# Reading a nanobody interface, replacement by replacement

The target is a polymerase beta nucleotidyltransferase domain-containing protein from Pasteurellaceae, possibly just one domain of it.

Target sequence: MDNFGLSIRATETIQNILKKYPEVEQAIIYGSRAKGNYREGSDIDLTLKGNHLTRSILSKIWLDLDDSNSPYLFDLSIYHELSNQDLVEHINRVGKLFYQRIT

Starting nanobody: EVQLVESGGGVVQPGRSLRLSCAASGFTFRDWDLHWVRQAPGKGLEWIGNIFLSVLPWYNPSLKSLVTISRDDSTNTLYLQMNSLRAEDTAIYYCARGINIWGVPDLGGMDSWGKGTLVTVSS

Computed backbone of the complex, before any changes:
């Protein structure tokens, strides 16, 4: 039951880390895993949405992901900070919802 | 205001070593991914590598045996150590701040750049 080439356990680990941070309203996966052309060990490209996200929160999330014994490399950003138009278009075209906070 | 200022460039002989510095100000340095990029005369930009916090740096595979990236968050300074320099290492060397943490995006994913420092390796 893989999603984006991730096991259920890997997906739950990532989502549980994001859940610790109420400032994260959504996480969008993009890049090769969103397109379905990934390989084993491909980066996990995530961009985070939330009006209260800060670089400090992003830094903490990245460290938690790195500490989680995940075999994956994480490329992590805050969506509203992105200024590269080609990247934003890629995310909007191929990005898929990975996590959404439920209140 | 975000500022990145490279220094340490100059003319060096082949086979020698050189350490470049990038002094950062105007932002919380430790929370940002920092990159080195170079541009040889008449060539495009070539990504060298990045570093976030005290995690091991990530390098362009073609350069990883030639360079070492480090950072000092107490002095807001990024470093590039280059060893066994060759004429082909002649370039303008830039530091840049990445929007993504530990990504290797297209170079358009860097929101602030220094003006660069010229390194000339002359036989």

Numbering runs sequentially along each chain and follows no antibody scheme. Every structure and outcome here is a computed prediction, untested by experiment.

The site spans a helical face of the target, bearing Arg55, Ser59 and Trp62, and a strand running from Leu73 to Ser77. The nanobody's first two binding loops, CDR1 and CDR2, rest on the helix, while the third, CDR3, reaches both helix and strand. Each trial alters the running best, initially the starting nanobody, and replacements carry forward only when the modelled interface improves.

## The loops around target Arg55 and the strand

Q: Trial 1 changes binder tryptophan 32 to glutamine, isoleucine 99 to tryptophan and glycine 103 to lysine. Trp32 rests on target Arg55, Ile99 makes a backbone hydrogen bond to that arginine and touches target Glu81 and Leu82, and Gly103 grazes target Asp75. What follows?

A: The modelled interface deteriorates, and the nanobody can no longer be placed reliably. Losing the aromatic ring against target Arg55 may contribute, but the three replacements cannot be judged separately.

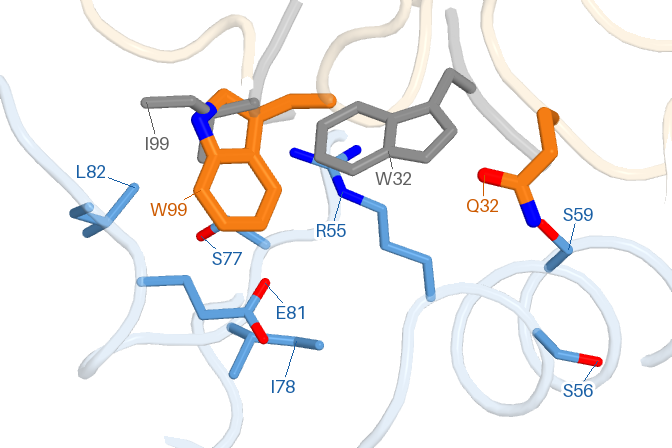
Binder isoleucine 99 to tryptophan and tryptophan 32 to glutamine, with old side chains gray, new ones orange, and target Arg55, Glu81, Leu82 and their neighbours blue. These views use one predicted model apiece and draw its polar contacts as dashes; only those that persist from model to model count as bonds in the text.

Q: Binder Asn100 hydrogen-bonds to target Tyr30 and Asp75 and lies against target Ser77. How does trial 2, asparagine 100 to proline, fare?

A: The interface deteriorates in the model, with no dependable binding position. Proline has no polar side-chain group and restricts the backbone, so it probably gives up the hydrogen bonds and may distort the loop.

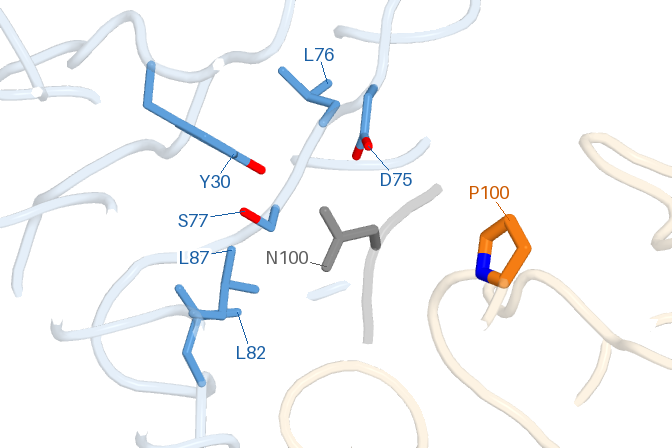
Binder asparagine 100 to proline, overlaid on the earlier pose beside target Tyr30, Asp75 and Ser77.

Q: Trial 3 changes binder aspartate 31 to serine, shortening a residue that leans on target Arg55. Does it matter?

A: Yes, the modelled interface deteriorates. The variant's placement is uncertain, so its contacts cannot be read, but serine may offer too little surface to the helix.

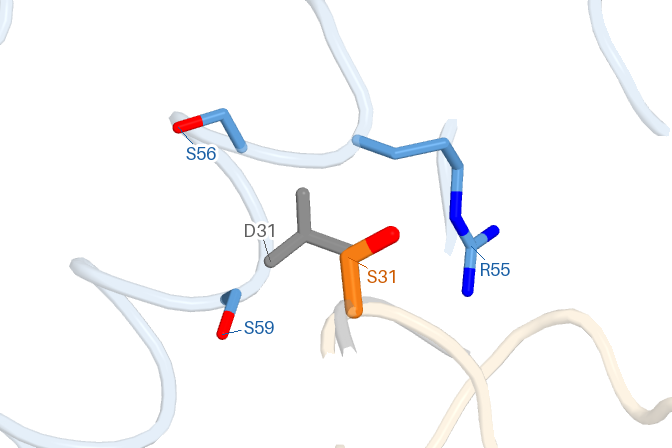
Binder aspartate 31 to serine, overlaid on the earlier pose beside target Arg55, Ser56 and Ser59.

Q: Binder Ile101 nestles against target Leu58 and Trp62, and its backbone hydrogen-bonds to that of target Leu76. What comes of isoleucine 101 to proline in trial 4?

A: This replacement makes the modelled interface deteriorate, and no trustworthy arrangement emerges. Proline lacks a backbone amide hydrogen and fits poorly into paired strands, which could disrupt the link to target Leu76.

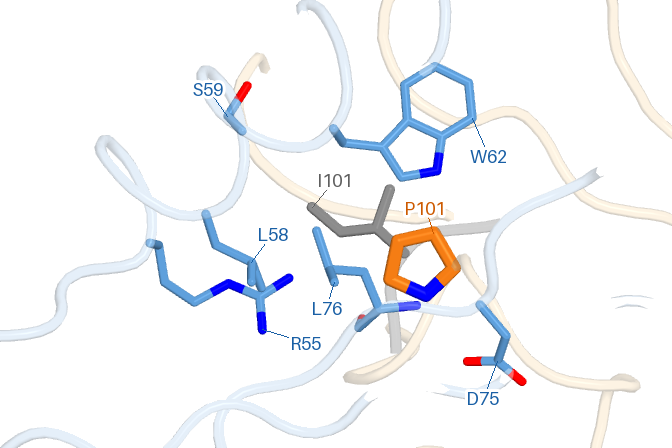
Binder isoleucine 101 to proline, overlaid on the earlier pose beside target Leu58, Trp62 and Leu76.

## The surface around target Trp62

Q: In CDR2, binder Phe52 lies against target Ser59 and Trp62. What happens when trial 5 changes phenylalanine 52 to isoleucine?

A: The modelled interface improves, and Ile52 enters the running best. It touches only target Trp62, while binder Leu53 and Ile101 take up contact with target Ser59. Binder Trp102 leaves target Trp62 and hydrogen-bonds to target Asp43. The smaller hydrophobic side chain seems to let its neighbours settle differently around the helix.

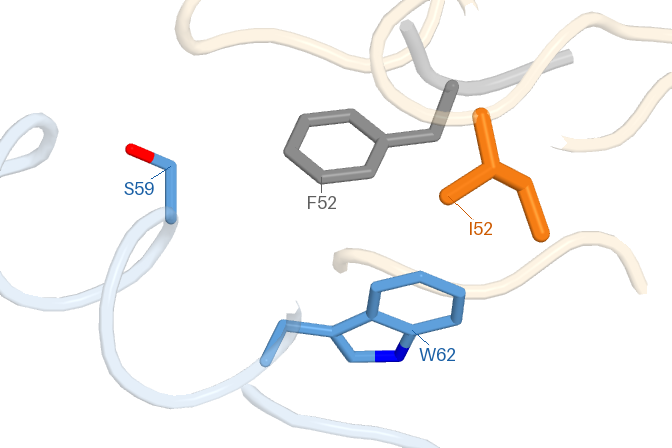
Binder phenylalanine 52 to isoleucine, with target Ser59 and Trp62.

Q: Binder Ile101 now touches target Leu58, Ser59 and Trp62 and still pairs with target Leu76. How does isoleucine 101 to phenylalanine do in trial 6?

A: The modelled interface deteriorates sharply. No reliable pose remains to show why, though the loop in its present form may be unable to seat a rigid ring.

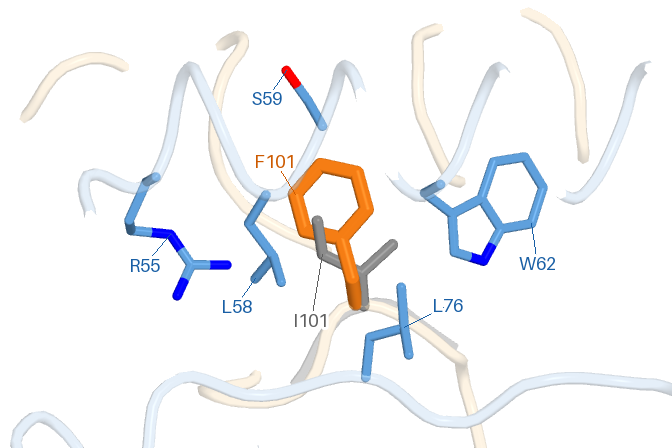
Binder isoleucine 101 to phenylalanine, with target Leu58, Ser59, Trp62 and Leu76.

Q: Trial 7 changes binder isoleucine 52 to tyrosine, at its contact with target Trp62. What is the effect?

A: A large deterioration of the modelled interface follows, leaving the nanobody's position in doubt. Both phenylalanine and tyrosine trail isoleucine here, suggesting that this spot suits a compact aliphatic group better than an aromatic ring.

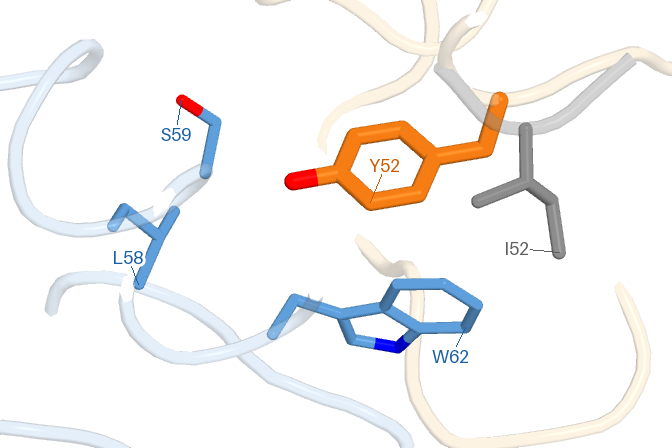
Binder isoleucine 52 to tyrosine, overlaid on the earlier pose beside target Leu58, Ser59 and Trp62.

## The target's aspartates and the neighbouring helix

Q: In the running best, binder Asn100 hydrogen-bonds to target Asp75 and rests on it and on target Ser77. What does trial 8, asparagine 100 to histidine, bring?

A: It improves the modelled interface, so His100 is kept. Histidine preserves those contacts and also reaches target Leu82, and this mix of polarity and extra surface probably explains the gain. There are losses too: binder Trp102 lets go of target Asp43 and Phe74, and binder Gly108 drops a backbone hydrogen bond to target Asn84.

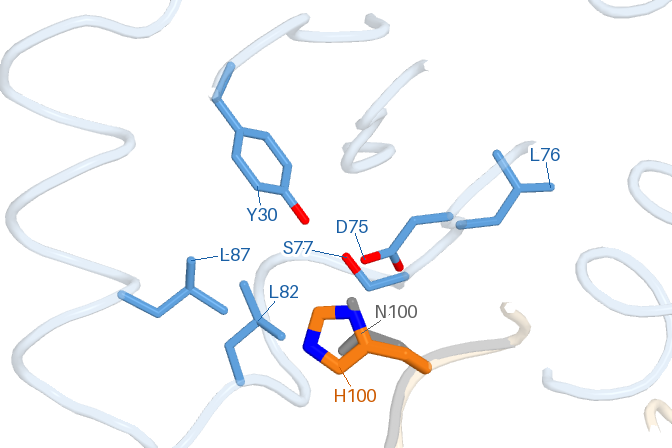
Binder asparagine 100 to histidine, with target Asp75, Ser77 and Leu82.

Q: Trial 9 changes binder aspartate 31 to glutamate, tryptophan 32 to tyrosine and isoleucine 101 to leucine. Asp31 currently touches target Arg55 and Ser56 and hydrogen-bonds to target Ser59. Trp32 meets target Arg55, and Ile101 sits between the target helix and Leu76. How do they fare together?

A: The modelled interface deteriorates badly, with no credible pose to inspect. Each replacement keeps its chemical class, so altered shape may be responsible, but none can be singled out.

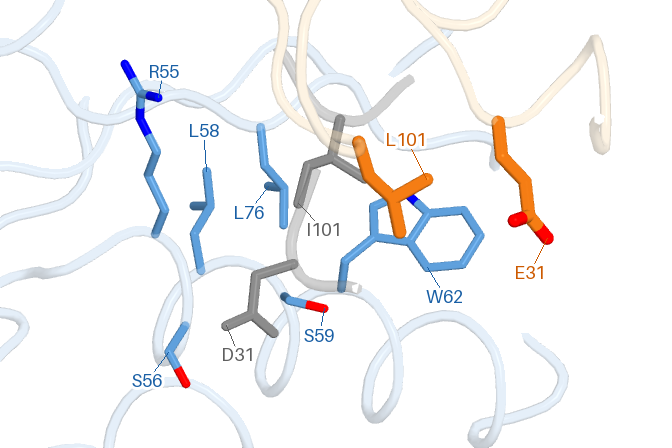
Binder isoleucine 101 to leucine and aspartate 31 to glutamate, with target Arg55, Ser59, Trp62 and Leu76.

Q: Trial 10 changes binder isoleucine 99 to leucine, tryptophan 102 to serine and valine 104 to arginine. Ile99 contacts target Arg55 and Glu81, Trp102 lies on target Asp75, and Val104 has no lasting partner. What results?

A: The modelled interface improves, and all three carry forward. Leu99 keeps the backbone hydrogen bond to target Arg55 but leaves Glu81. Ser102 hydrogen-bonds to target Asp75, and Arg104 forms salt bridges with target Asp43 and Asp45. A hydroxyl and a positive charge plausibly suit this acidic patch, though the credit belongs to the group.

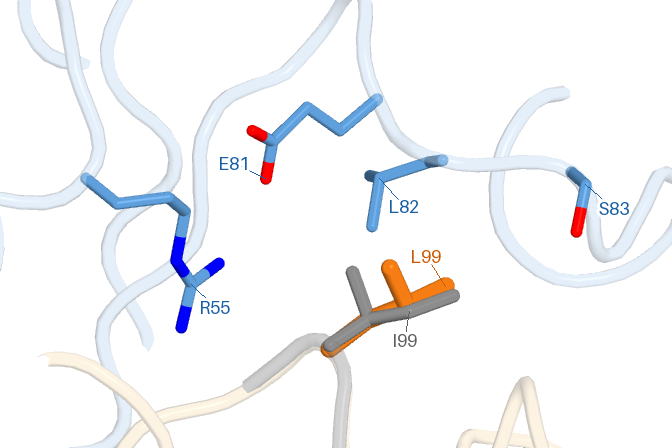
Binder isoleucine 99 to leucine, with target Arg55, Glu81 and Leu82.

Q: Trial 11 changes binder tryptophan 32 to aspartate, leucine 56 to phenylalanine and arginine 104 to tyrosine. Trp32 covers target Arg55, Leu56 skims target Trp62 and Leu73, and Arg104 pairs with target Asp43 and Asp45. Which way does it go?

A: The interface deteriorates greatly in the model. Binder Asp32 and Tyr104 find no stable partners, and binder Asp31 loses target Ser56 and Ser59. Binder Phe56 reaches target Leu63, and binder Ile52 and Leu53 add helix contacts, but this packing apparently cannot make up for what is lost.

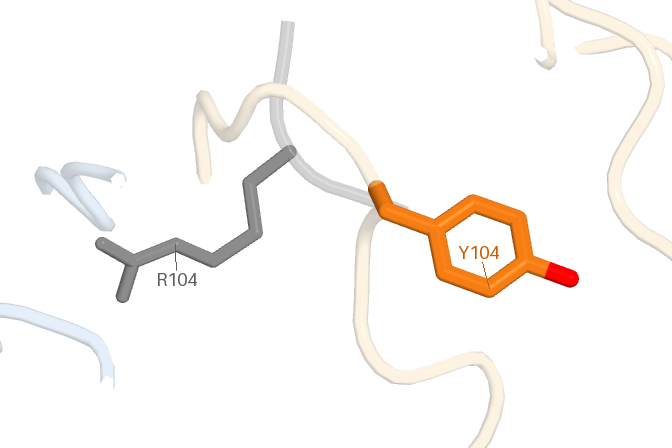
Binder arginine 104 to tyrosine, with the old binder overlaid on the new pose and no target residue near enough to draw.

## The helical face around target Ser59

Q: Binder Asp31 lies along target Arg55, Ser56 and Ser59, hydrogen-bonding to the last. What does aspartate 31 to tryptophan do in trial 12?

A: The modelled interface is about the same, and the running best stands. Trp31 touches the same residues and makes a backbone hydrogen bond to target Ser59, while binder Arg104 loses its bridge to target Asp45. Negative charge at position 31 therefore looks dispensable when another side chain covers the surface.

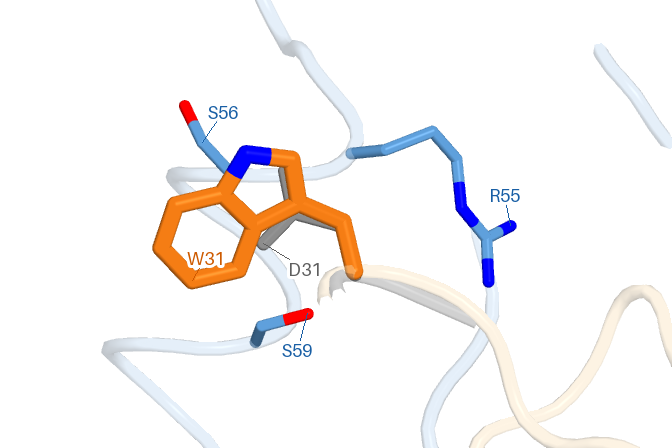
Binder aspartate 31 to tryptophan, with target Arg55, Ser56 and Ser59.

Q: Trial 13 applies isoleucine 101 to phenylalanine to the current binder, where Ile101 still touches target Leu58, Ser59 and Trp62 and pairs with target Leu76. What is the outcome?

A: The modelled interface improves, and Phe101 is adopted. It retains all those contacts. Binder Asp31 gains a backbone hydrogen bond to target Arg55 but stops packing against Ser59, and binder Arg104 bonds to the backbone of target Gly41 while losing Asp45.

The same replacement does much harm in trial 6. Only binder positions 99, 100, 102 and 104 differ between the two trials, so the remodelled loop presumably accommodates the ring.

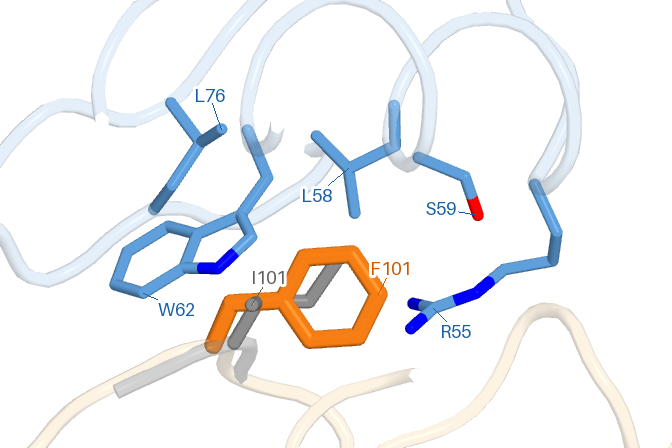
Binder isoleucine 101 to phenylalanine, among target Leu58, Ser59, Trp62 and Leu76.

Q: Trial 14 changes binder aspartate 31 to leucine, tryptophan 32 to tyrosine and glycine 108 to serine. Asp31 contacts target Arg55, Ser56 and Ser59, Trp32 rests on target Arg55, and Gly108 brushes target Asn84. How does the set do?

A: An improvement in the modelled interface brings all three into the running best. Leu31 keeps the contacts with target Arg55 and Ser56 but loses the hydrogen bond to Ser59, while Tyr32 and Ser108 touch what their predecessors did. The contacts do not explain the gain.

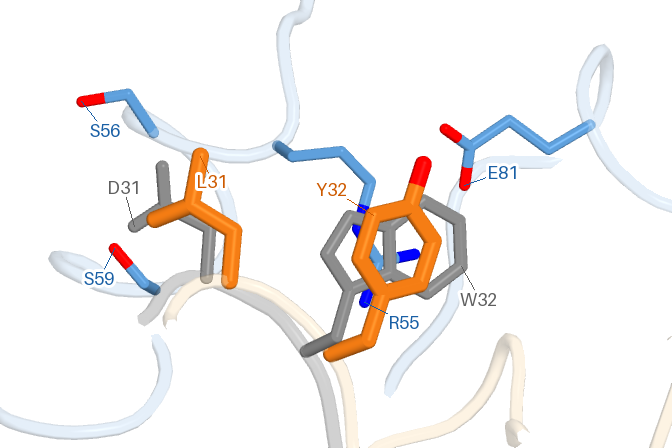
Binder aspartate 31 to leucine and tryptophan 32 to tyrosine, with target Arg55, Ser56 and Ser59.

## The rim and centre of the interface

Q: Binder Ser54, in CDR2, has no consistent contact with the target. What follows from serine 54 to arginine in trial 15?

A: The modelled interface deteriorates severely. Arg54 finds no steady partner either, and the nanobody shifts on the target. Added bulk or charge may disfavour the earlier arrangement, even from a position outside direct contact.

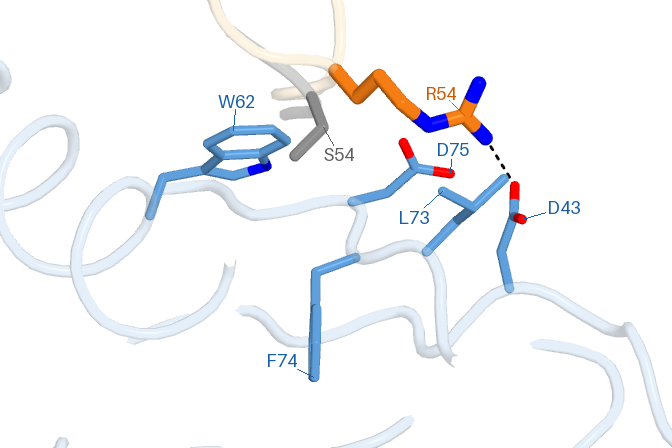
Binder serine 54 to arginine, with the old binder overlaid on the new pose near target Asp43, Trp62, Leu73 and Asp75.

Q: Binder Gly103 only grazes target Phe74. How does trial 16, glycine 103 to arginine, turn out?

A: The modelled interface holds roughly level, so Gly103 stays. Arg103 lies against target Trp62 and forms a salt bridge with target Asp66. The cost of ordering a long side chain, or of losing glycine's flexibility, may cancel these additions.

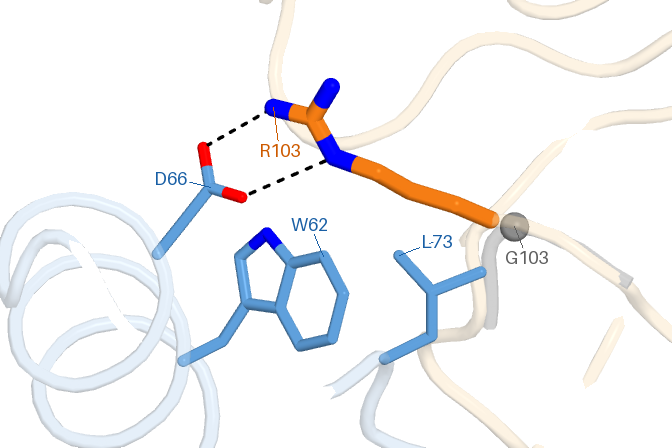
Binder glycine 103 to arginine, with target Trp62, Asp66 and Leu73.

Q: Trial 17 changes binder aspartate 33 to phenylalanine, serine 54 to arginine and glycine 109 to lysine. None of the old residues touches the target steadily. What happens?

A: The modelled interface deteriorates steeply. Binder Phe33 and Trp58 gain contact with target Trp62, and Lys109 forms a salt bridge with target Asp75, but Arg54 remains unpartnered and binder Leu53 leaves target Ser59. Arg54 is a likely cause, being harmful alone, although the others may contribute.

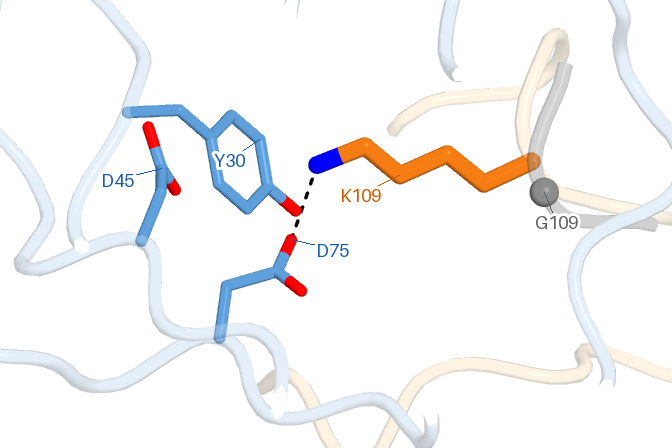
Binder glycine 109 to lysine, with target Tyr30, Asp45 and Asp75.

Q: Binder Phe101 sits against target Leu58, Ser59 and Trp62, its backbone paired with target Leu76. What does phenylalanine 101 to leucine do in trial 18?

A: The modelled interface deteriorates, so Phe101 remains. Leucine keeps the backbone bond and the hydrophobic partners but no longer reaches target Ser59, while binder Arg104 adds packing against target Asp43. In this version of the loop, the ring probably fills the space more completely.

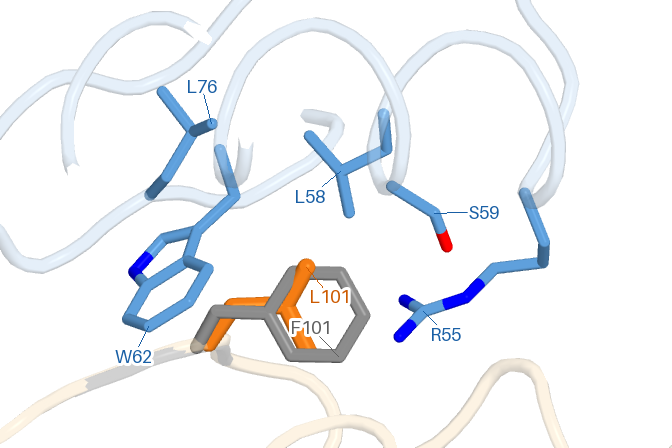
Binder phenylalanine 101 to leucine, with target Leu58, Ser59, Trp62 and Leu76.

## The whole interface

The overall best is the design from trial 14. It differs from the start by Leu31, Tyr32, Ile52, Leu99, His100, Phe101, Ser102, Arg104 and Ser108. Its modelled interface is greatly improved over the starting one and is predicted with confidence.

Final nanobody: EVQLVESGGGVVQPGRSLRLSCAASGFTFRLYDLHWVRQAPGKGLEWIGNIILSVLPWYNPSLKSLVTISRDDSTNTLYLQMNSLRAEDTAIYYCARGLHFSGRPDLSGMDSWGKGTLVTVSS

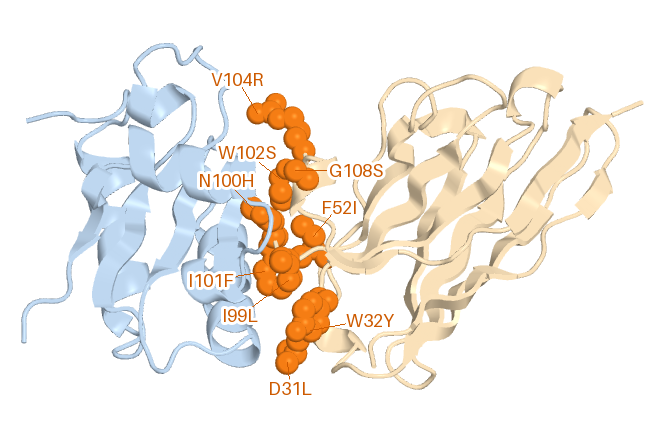
The final complex, with the target pale blue, the binder pale orange and side chains that differ from the start as orange spheres.

The predictions favor a binder whose CDR3 joins the target's helix to its strand. Binder position 101 needs a hydrophobic side chain against target Leu58 and Trp62 and a backbone able to pair with target Leu76. Phenylalanine does best there, but only with the remodelled loop around it. At binder position 100, histidine supplies both a hydrogen bond to target Asp75 and packing against target Leu82. Binder Leu99, Ser102 and Arg104 are favored as a set, placing a small polar group by target Asp75 and a positive charge by target Asp43.

Along the helix, the predictions favor a compact aliphatic residue at binder position 52, facing target Trp62. Every running best has an aromatic ring at binder position 32 against target Arg55, and position 31 appears to need enough surface more than it needs charge.

The models argue against proline at binder positions 100 and 101, phenylalanine or tyrosine at 52, serine at 31 and arginine at 54. They also caution against trusting an extra salt bridge alone, since neither design that adds one from binder position 103 or 109 improves the modelled interface.